The target was the molecular chaperone Hsp90 from an Oscillospiraceae bacterium.

Target sequence: MTAEKKNELVQAVLDAPSACPEFKECAKAYLEANEADKAEKAKILIAEAKEDISPIDGTIEFFASDMGKSFFGEEIAAQKLAHAKEIKAQGALYCDCPGCTAAKALIDNEEEFLA

Starting minibinder sequence: SEEEKRERLIEVLLLLLRFLLESEKYKGSNEVKEIYRFVKERGERMSFEELEEIFKEVFRRYFPDRGQSRLFLMFLEHLKNQ

Predicted complex (target, then binder):
């Protein structure tokens, strides 16, 4: 994997509105690191991605919950619940929000990203 | 409207803080009660950005689970894009 491709995967974290602050801090630390430190920052970022990625059942549980309905309103919460159930039926293991999409891309390419 | 987005954020923030005060971990928390009172009394005079920062601090401080924090961030993005 080229350094350019690695930086693209990391930039997707910073560009994700739904990425937690801890995840974005790790991504920023990687991009700002000098070459001697990037290998260590890459390992830390992968570990954070694994901590941040959300199983699809947790997403389903939230949008079915009273809190999810109160936050989004019943109509929007129902739409998001239906979407989460649909992607689960299609084989998704994780939420497909931008933060989880960026995390999955790092996790799926872990060996090459760390090489 | 922008005023409606701000009012919605206040409403959701107060609901979140009340949820904390009803939880086993934060039931009776003076810290959470003080934030609740502050938002209830001053929220209508605060900008959306100021309210957003309070909202983010609440989930960072009281919701350490990454999944819950991310769902709250999804809400903020949804609200901004209405």

All structures and outcomes described here were predicted by computation, and none was checked by experiment.

The G67->S + L71->F change to the binder was predicted to help binding. On the binder's fourth helix, L71 had rested against target F62 and F63; phenylalanine kept those contacts and also reached target G58 and T59. S67, like the glycine before it, only grazed target S54. The broader ring probably filled the site better, although serine may also have steadied the helix. Both substitutions were kept.

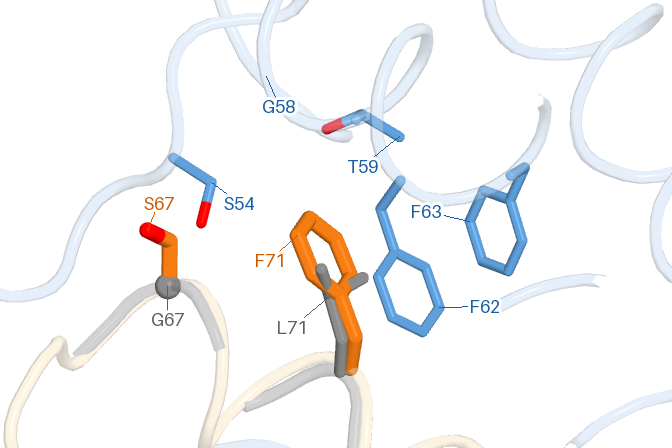
Binder L71->F and G67->S beside target S54, G58, T59, F62 and F63, with old side chains in gray, new ones in orange and target residues in blue. Each close-up shows one of several predicted models, with close polar atoms joined by dashes; only those that persist from model to model count as bonds in the text.

For the F71->Y + E77->R mutant, binding was expected to be far weaker than for the best design so far. Binder F71 had lain against target G58, T59, F62 and F63, and binder E77 against target P17. The mutant added a hydroxyl at one site and reversed the charge at the other, but no reliable bound structure emerged to show which mattered.

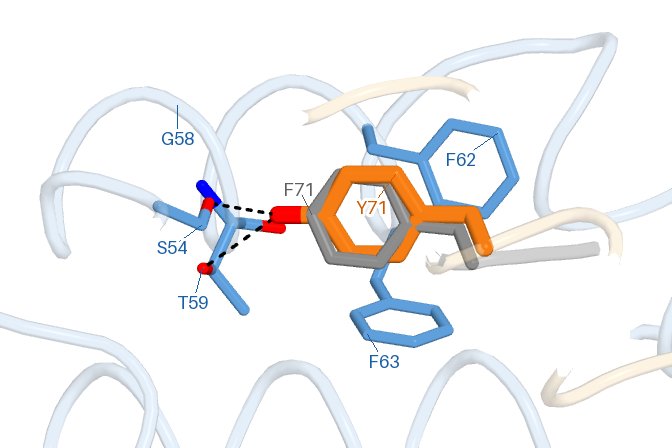
Binder F71->Y with target S54, G58, T59, F62 and F63.

Modeling suggested that, upon R8->L + L73->E, the binder lost much of its affinity. R8, on its first helix, had donated hydrogen bonds to the backbone of target S70 and F71, which a leucine side chain cannot do. Binder L73 had covered target S18 and C20, where a carboxylate might be costly to bury. The complex could not be modeled with confidence, so both explanations were tentative.

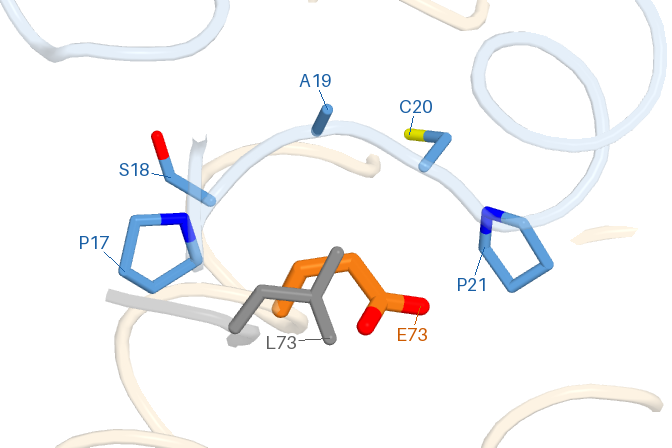
Binder L73->E with target P17, S18, A19, C20 and P21.

No effect on affinity was expected from R70->K + F72->H. Binder K70 preserved the arginine's hydrogen bond to the backbone of target D52 and its packing on target C97 and C100, but gave up the salt bridge to D52 and the hydrogen bonds to target S18 and S54. Binder H72 scarcely reached target F71, whereas phenylalanine had covered both it and target M67. New contacts to those two residues from binder L16, F59 and F63 may have compensated. The mutant was not adopted.

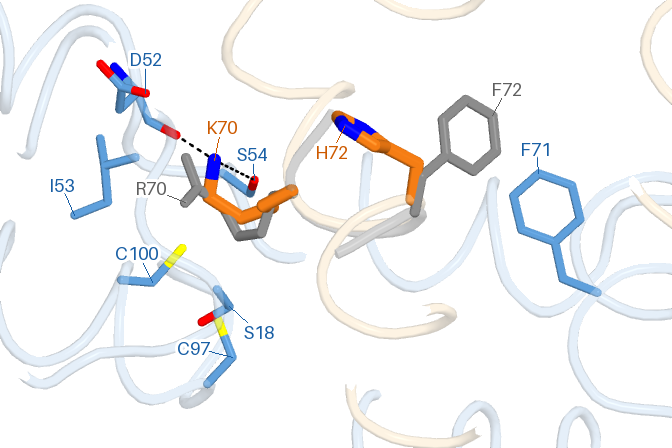
Binder R70->K and F72->H with target S18, D52, I53, S54, F71, C97 and C100.

The F55->H + L73->E change was predicted to hurt binding. F55, on the binder's third helix, had touched target F71, but the more polar histidine found no lasting partner. Binder E73 lay against target S18 and P21 and no longer covered C20, while binder R70 lost its salt bridge to target D52. Both substitutions removed nonpolar packing, and either could have been responsible.

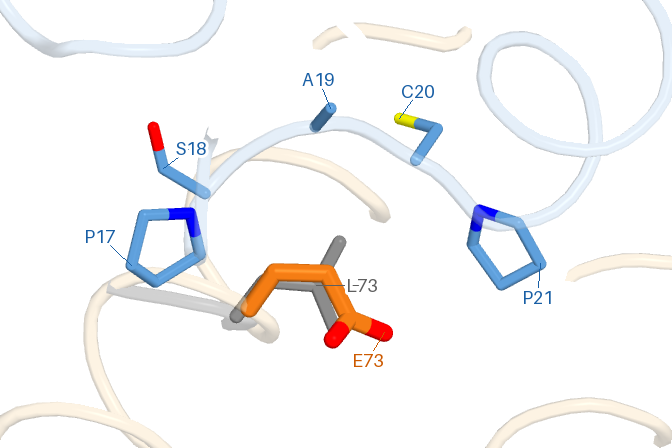
Binder L73->E beside the target segment from P17 to P21.

The S67->G + L73->E mutant was expected to bind more weakly than the best design so far. Restoring glycine removed only a glancing contact with target S54, and binder E73 again traded target C20 for P21. With three different partner substitutions, glutamate at 73 had now accompanied a predicted loss, suggesting that this patch preferred a nonpolar side chain.

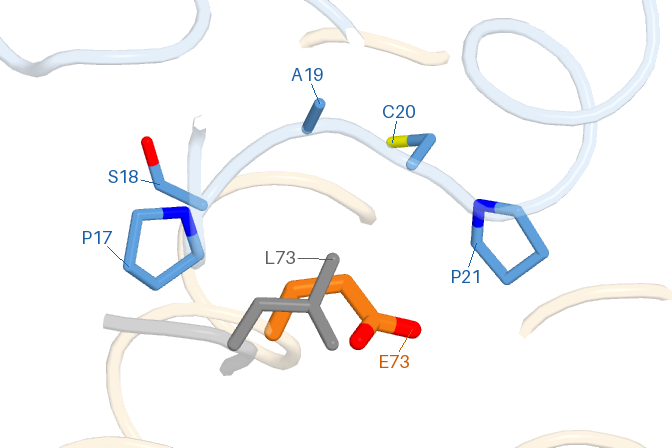
Binder L73->E near target S18, C20, P21 and their neighbors.

Upon F59->M + R66->E, the binder lost affinity in the model. R66, on its fourth helix, had formed salt bridges with target E22, E48 and D52. Glutamate put a negative charge close to all of these and to target E51, making repulsion the likely cause. Binder M59 picked up a contact with target P21 that phenylalanine had lacked, but the pair was discarded.

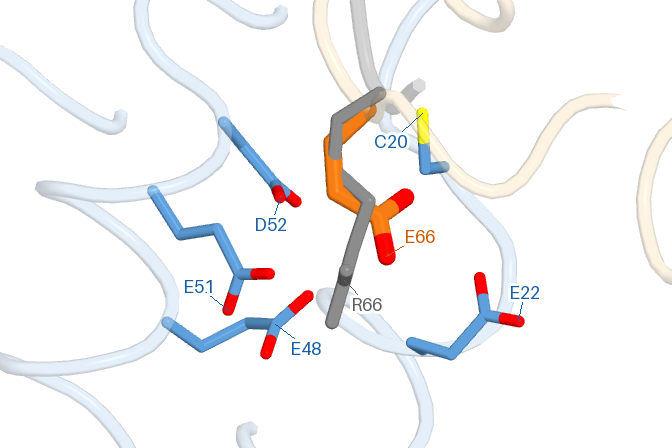
Binder R66->E with target C20, E22, E48, E51 and D52.

The predicted effect of E77->D + H78->F on affinity was beneficial. Near the end of the binder's fourth helix, D77 still touched target P17, and F78 took over the histidine's place against target F72 and I76. A wholly nonpolar ring plausibly suited those hydrophobic partners better. Binder L16 also reached target M67, and binder S67 gained a backbone hydrogen bond with target S54. Both substitutions were carried forward.

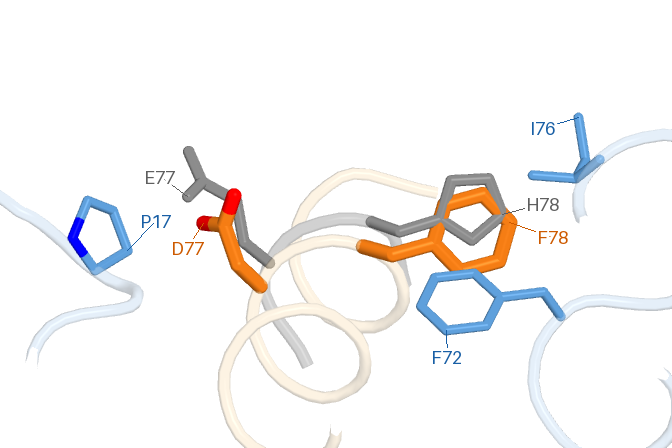
Binder H78->F and E77->D with target P17, F72 and I76.

The S69->N + L73->M change was predicted to improve binding. Binder M73 kept the leucine's contacts with target S18 and C20 and extended to P21, as a longer, flexible nonpolar chain might. Binder N69, like serine, merely brushed target C20. Elsewhere, binder F59 and R60 met target P21 and the backbones of binder S67 and target E51 formed a hydrogen bond, although binder R70 lost its salt bridge to target D52. This mutant became the best design so far.

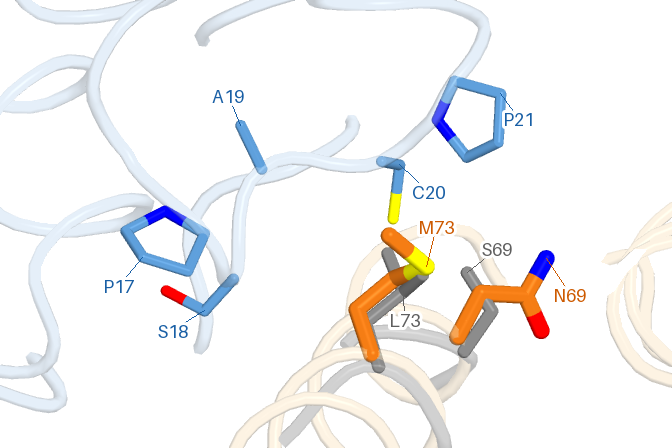
Binder L73->M and S69->N with target P17, S18, A19, C20 and P21.

For L16->E + F75->M, binding was expected to be much weaker than for the best design so far. L16, on the binder's first helix, had packed against target M67 and F71; glutamate left M67 and hardly touched F71. Binder M75 retained the phenylalanine's contacts with target F71 and F72, while binder S67 lost its hydrogen bonds to target E51 and S54. A charge beside this hydrophobic patch was the more obvious liability, but the missing ring may also have counted.

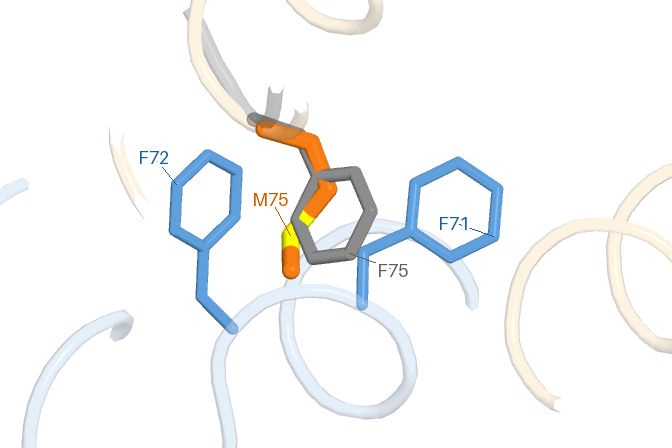
Binder F75->M with target F71 and F72.

Modeling suggested a large loss of affinity upon R66->Y + D77->E. Binder Y66 rested on target E51 and D52 but could not replace the arginine's salt bridges to target E22 and E48. Binder E77 touched target P17 just as aspartate had. Loss of the positive charge seemed the likelier cause, though reversing the earlier substitution at 77 may have contributed.

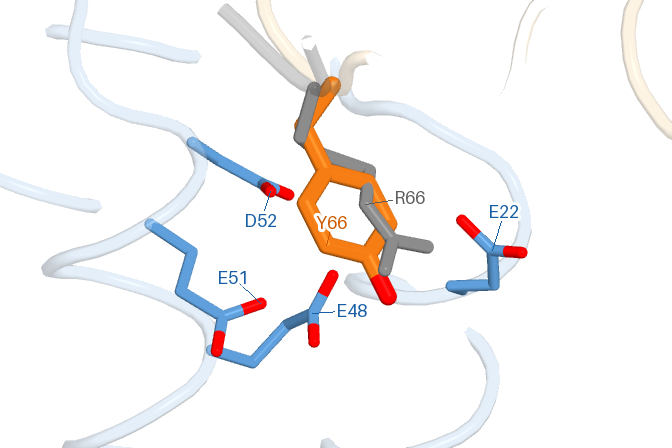
Binder R66->Y with target E22, E48, E51 and D52.

The computed effect of R60->Y + F71->A on affinity was strongly detrimental. Binder F71 had spanned target S54, T59, F62 and F63, whereas alanine reached only F62 and presumably left a gap. On the binder's third helix, Y60 kept the arginine's packing on target P21 and E22 but forfeited salt bridges to target E22 and E25. The mutant thus gave up both shape and charge complementarity.

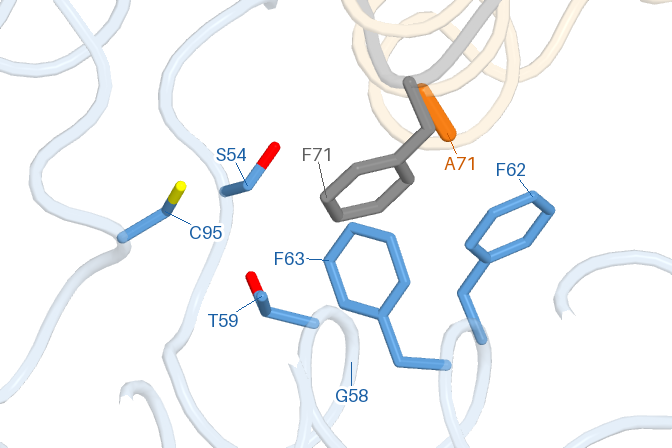
Binder F71->A with target S54, G58, T59, F62, F63 and C95.

The R70->S + M74->Q change was predicted to help binding. Binder R70 had stretched across target S18, C20, S54, C97, G99 and C100 and bonded to the backbone of target D52; serine kept only the hydrogen bond to S54. Binder Q74 touched target C97 but, unlike methionine, not F63. Binder R66 regained a salt bridge to target D52, and binder N69 settled onto target C20. The contacts did not readily explain the gain, though a partly buried arginine can be costly to strip of water. Both substitutions were retained.

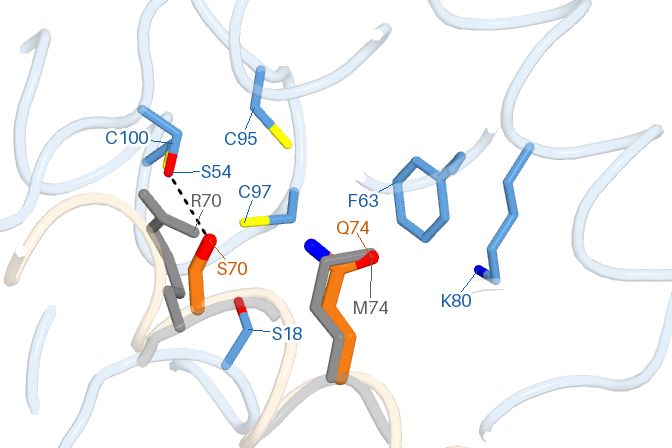
Binder R70->S and M74->Q with target S18, S54, F63, K80, C95, C97 and C100.

For F19->M + F71->Y, binding was expected to be on par with the best design so far. M19, on the binder's first helix, touched target M67 as phenylalanine had. Binder Y71 kept the ring's packing and added hydrogen bonds to the side chain and backbone of target T59, which may only have repaid the cost of burying the hydroxyl. Its tolerance here cast suspicion on E77->R in the earlier tyrosine mutant, although the surrounding sequence had since changed. Neither substitution was kept.

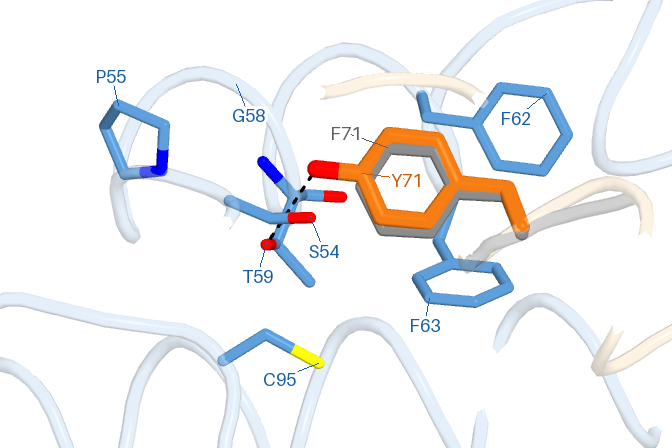
Binder F71->Y with target S54, P55, G58, T59, F62, F63 and C95.

Upon R60->Q + R66->F, the modeled binder lost affinity. Binder Q60 touched target P21 in place of E22. Binder F66 lay on target E51 and D52, without the arginine's salt bridges to target E48 and D52. As with tyrosine, an aromatic ring appeared to be a poor substitute for a positive charge among these carboxylates.

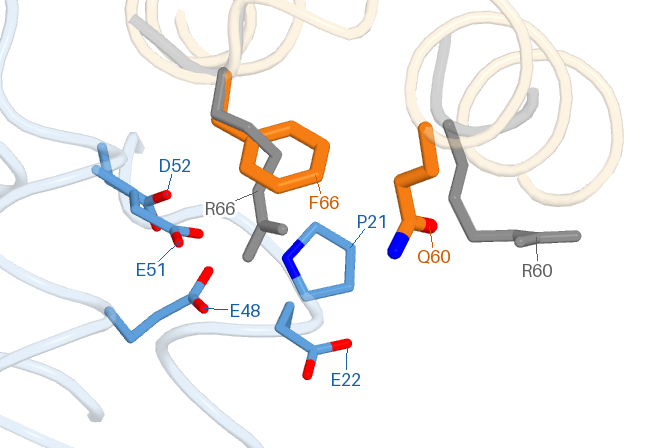
Binder R66->F and R60->Q with target P21, E22, E48, E51 and D52.

The expected effect of L16->I + R66->L on affinity was detrimental. Binder I16, branched closer to the backbone than leucine, held on to target F71 but lost M67. Binder L66 still packed on target E51 but formed no salt bridges. This fitted a need for positive charge at 66, although the poorer reach at 16 could have shared the blame.

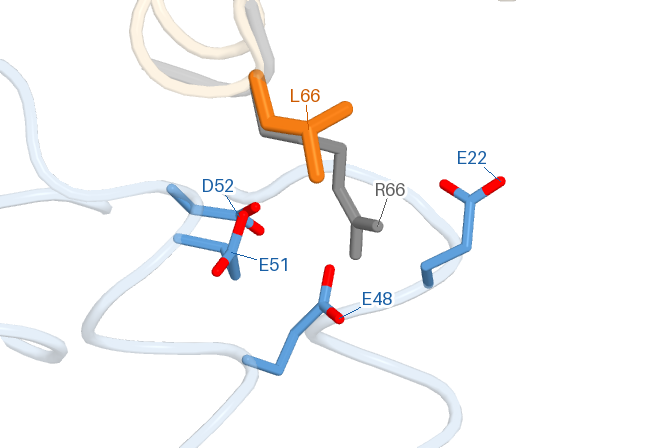
Binder R66->L with target E22, E48, E51 and D52.

The R8->L + Q74->M change was predicted to weaken binding. Binder L8 made no persistent contact, forfeiting the arginine's hydrogen bond to the backbone of target S70. Binder M74 recovered a contact with target F63 alongside C97, yet the extra packing did not rescue the mutant. The lost hydrogen bond, a preference for glutamine at 74, or both could have accounted for the result.

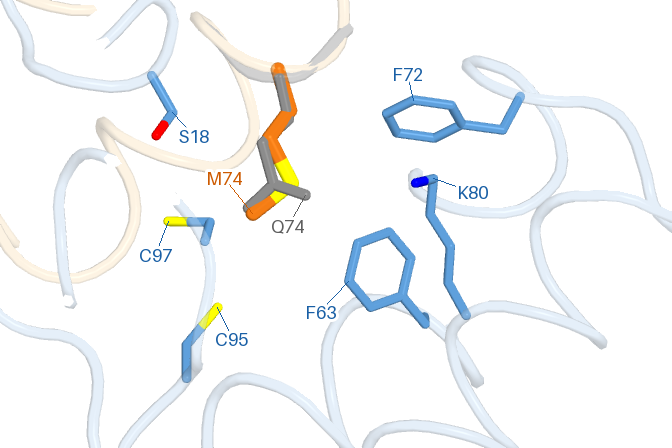
Binder Q74->M with target S18, F63, F72, K80, C95 and C97.

The F75->L + F78->L mutant was expected to bind less tightly than the best design so far. The leucines kept the same partners, target F71 and F72 for binder 75 and target F72 and I76 for binder 78. Neighboring contacts shifted, however: binder L15 met target S70 and F71, while binder R8 lost its hydrogen bond and binder L16 left target M67. The smaller side chains probably covered this aromatic surface less well than the rings had.

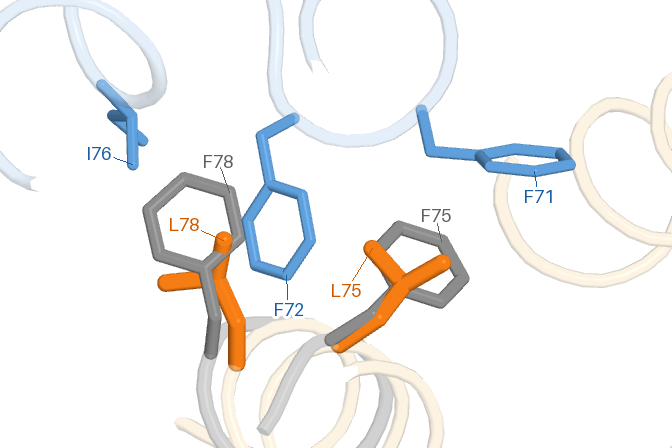
Binder F75->L and F78->L with target F71, F72 and I76.

Modeling suggested that, upon F59->R + R66->K, the binder gained affinity. On its third helix, R59 exchanged the phenylalanine's packing on target P21 for a salt bridge to target E22. Binder K66 bridged target E48 and E51, where arginine had bridged E48 and D52, and binder N69 now formed a hydrogen bond to D52. Together the substitutions appeared to spread polar partners more fully across the acidic patch, and both were kept.

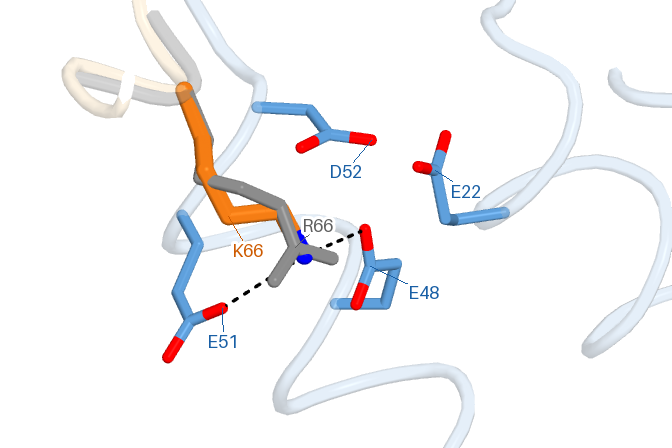
Binder R66->K with target E22, E48, E51 and D52.

That mutant was the best design overall, with a confidently modeled interface and predicted binding far stronger than at the start. It carried F59->R + R66->K + G67->S + S69->N + R70->S + L71->F + L73->M + M74->Q + E77->D + H78->F.

Final sequence: SEEEKRERLIEVLLLLLRFLLESEKYKGSNEVKEIYRFVKERGERMSFEELEEIFKEVRRRYFPDKSQNSFFMQFLDFLKNQ

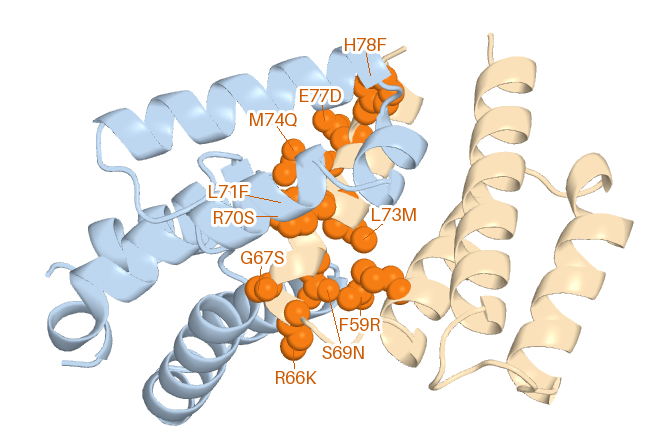
The final complex, with the target in pale blue, the binder in pale orange and side chains that differ from the start as orange spheres.

Because substitutions came in pairs, the preferences at single positions remained inferences. The predictions favored a binder whose fourth helix carried most of the interface, with an aromatic ring at 71 against target T59, F62 and F63, phenylalanines at 75 and 78 over target F71, F72 and I76, and methionine at 73 along target S18, C20 and P21. From the first helix, they favored leucine at 16 on target M67 and F71 and arginine at 8 bonding to the backbone of target S70. The target's acidic patch of E22, E48, E51 and D52 was best met by positive charges at binder 59 and 66, with the polar S67, N69 and S70 supplying hydrogen bonds nearby, and the uncharged, polar Q74 beside target C97.

The predictions disfavored acidic or uncharged residues at binder 66, glutamate at 16 or 73, leucine at 8, alanine at 71, smaller replacements for the rings at 75 and 78, and possibly arginine at 77.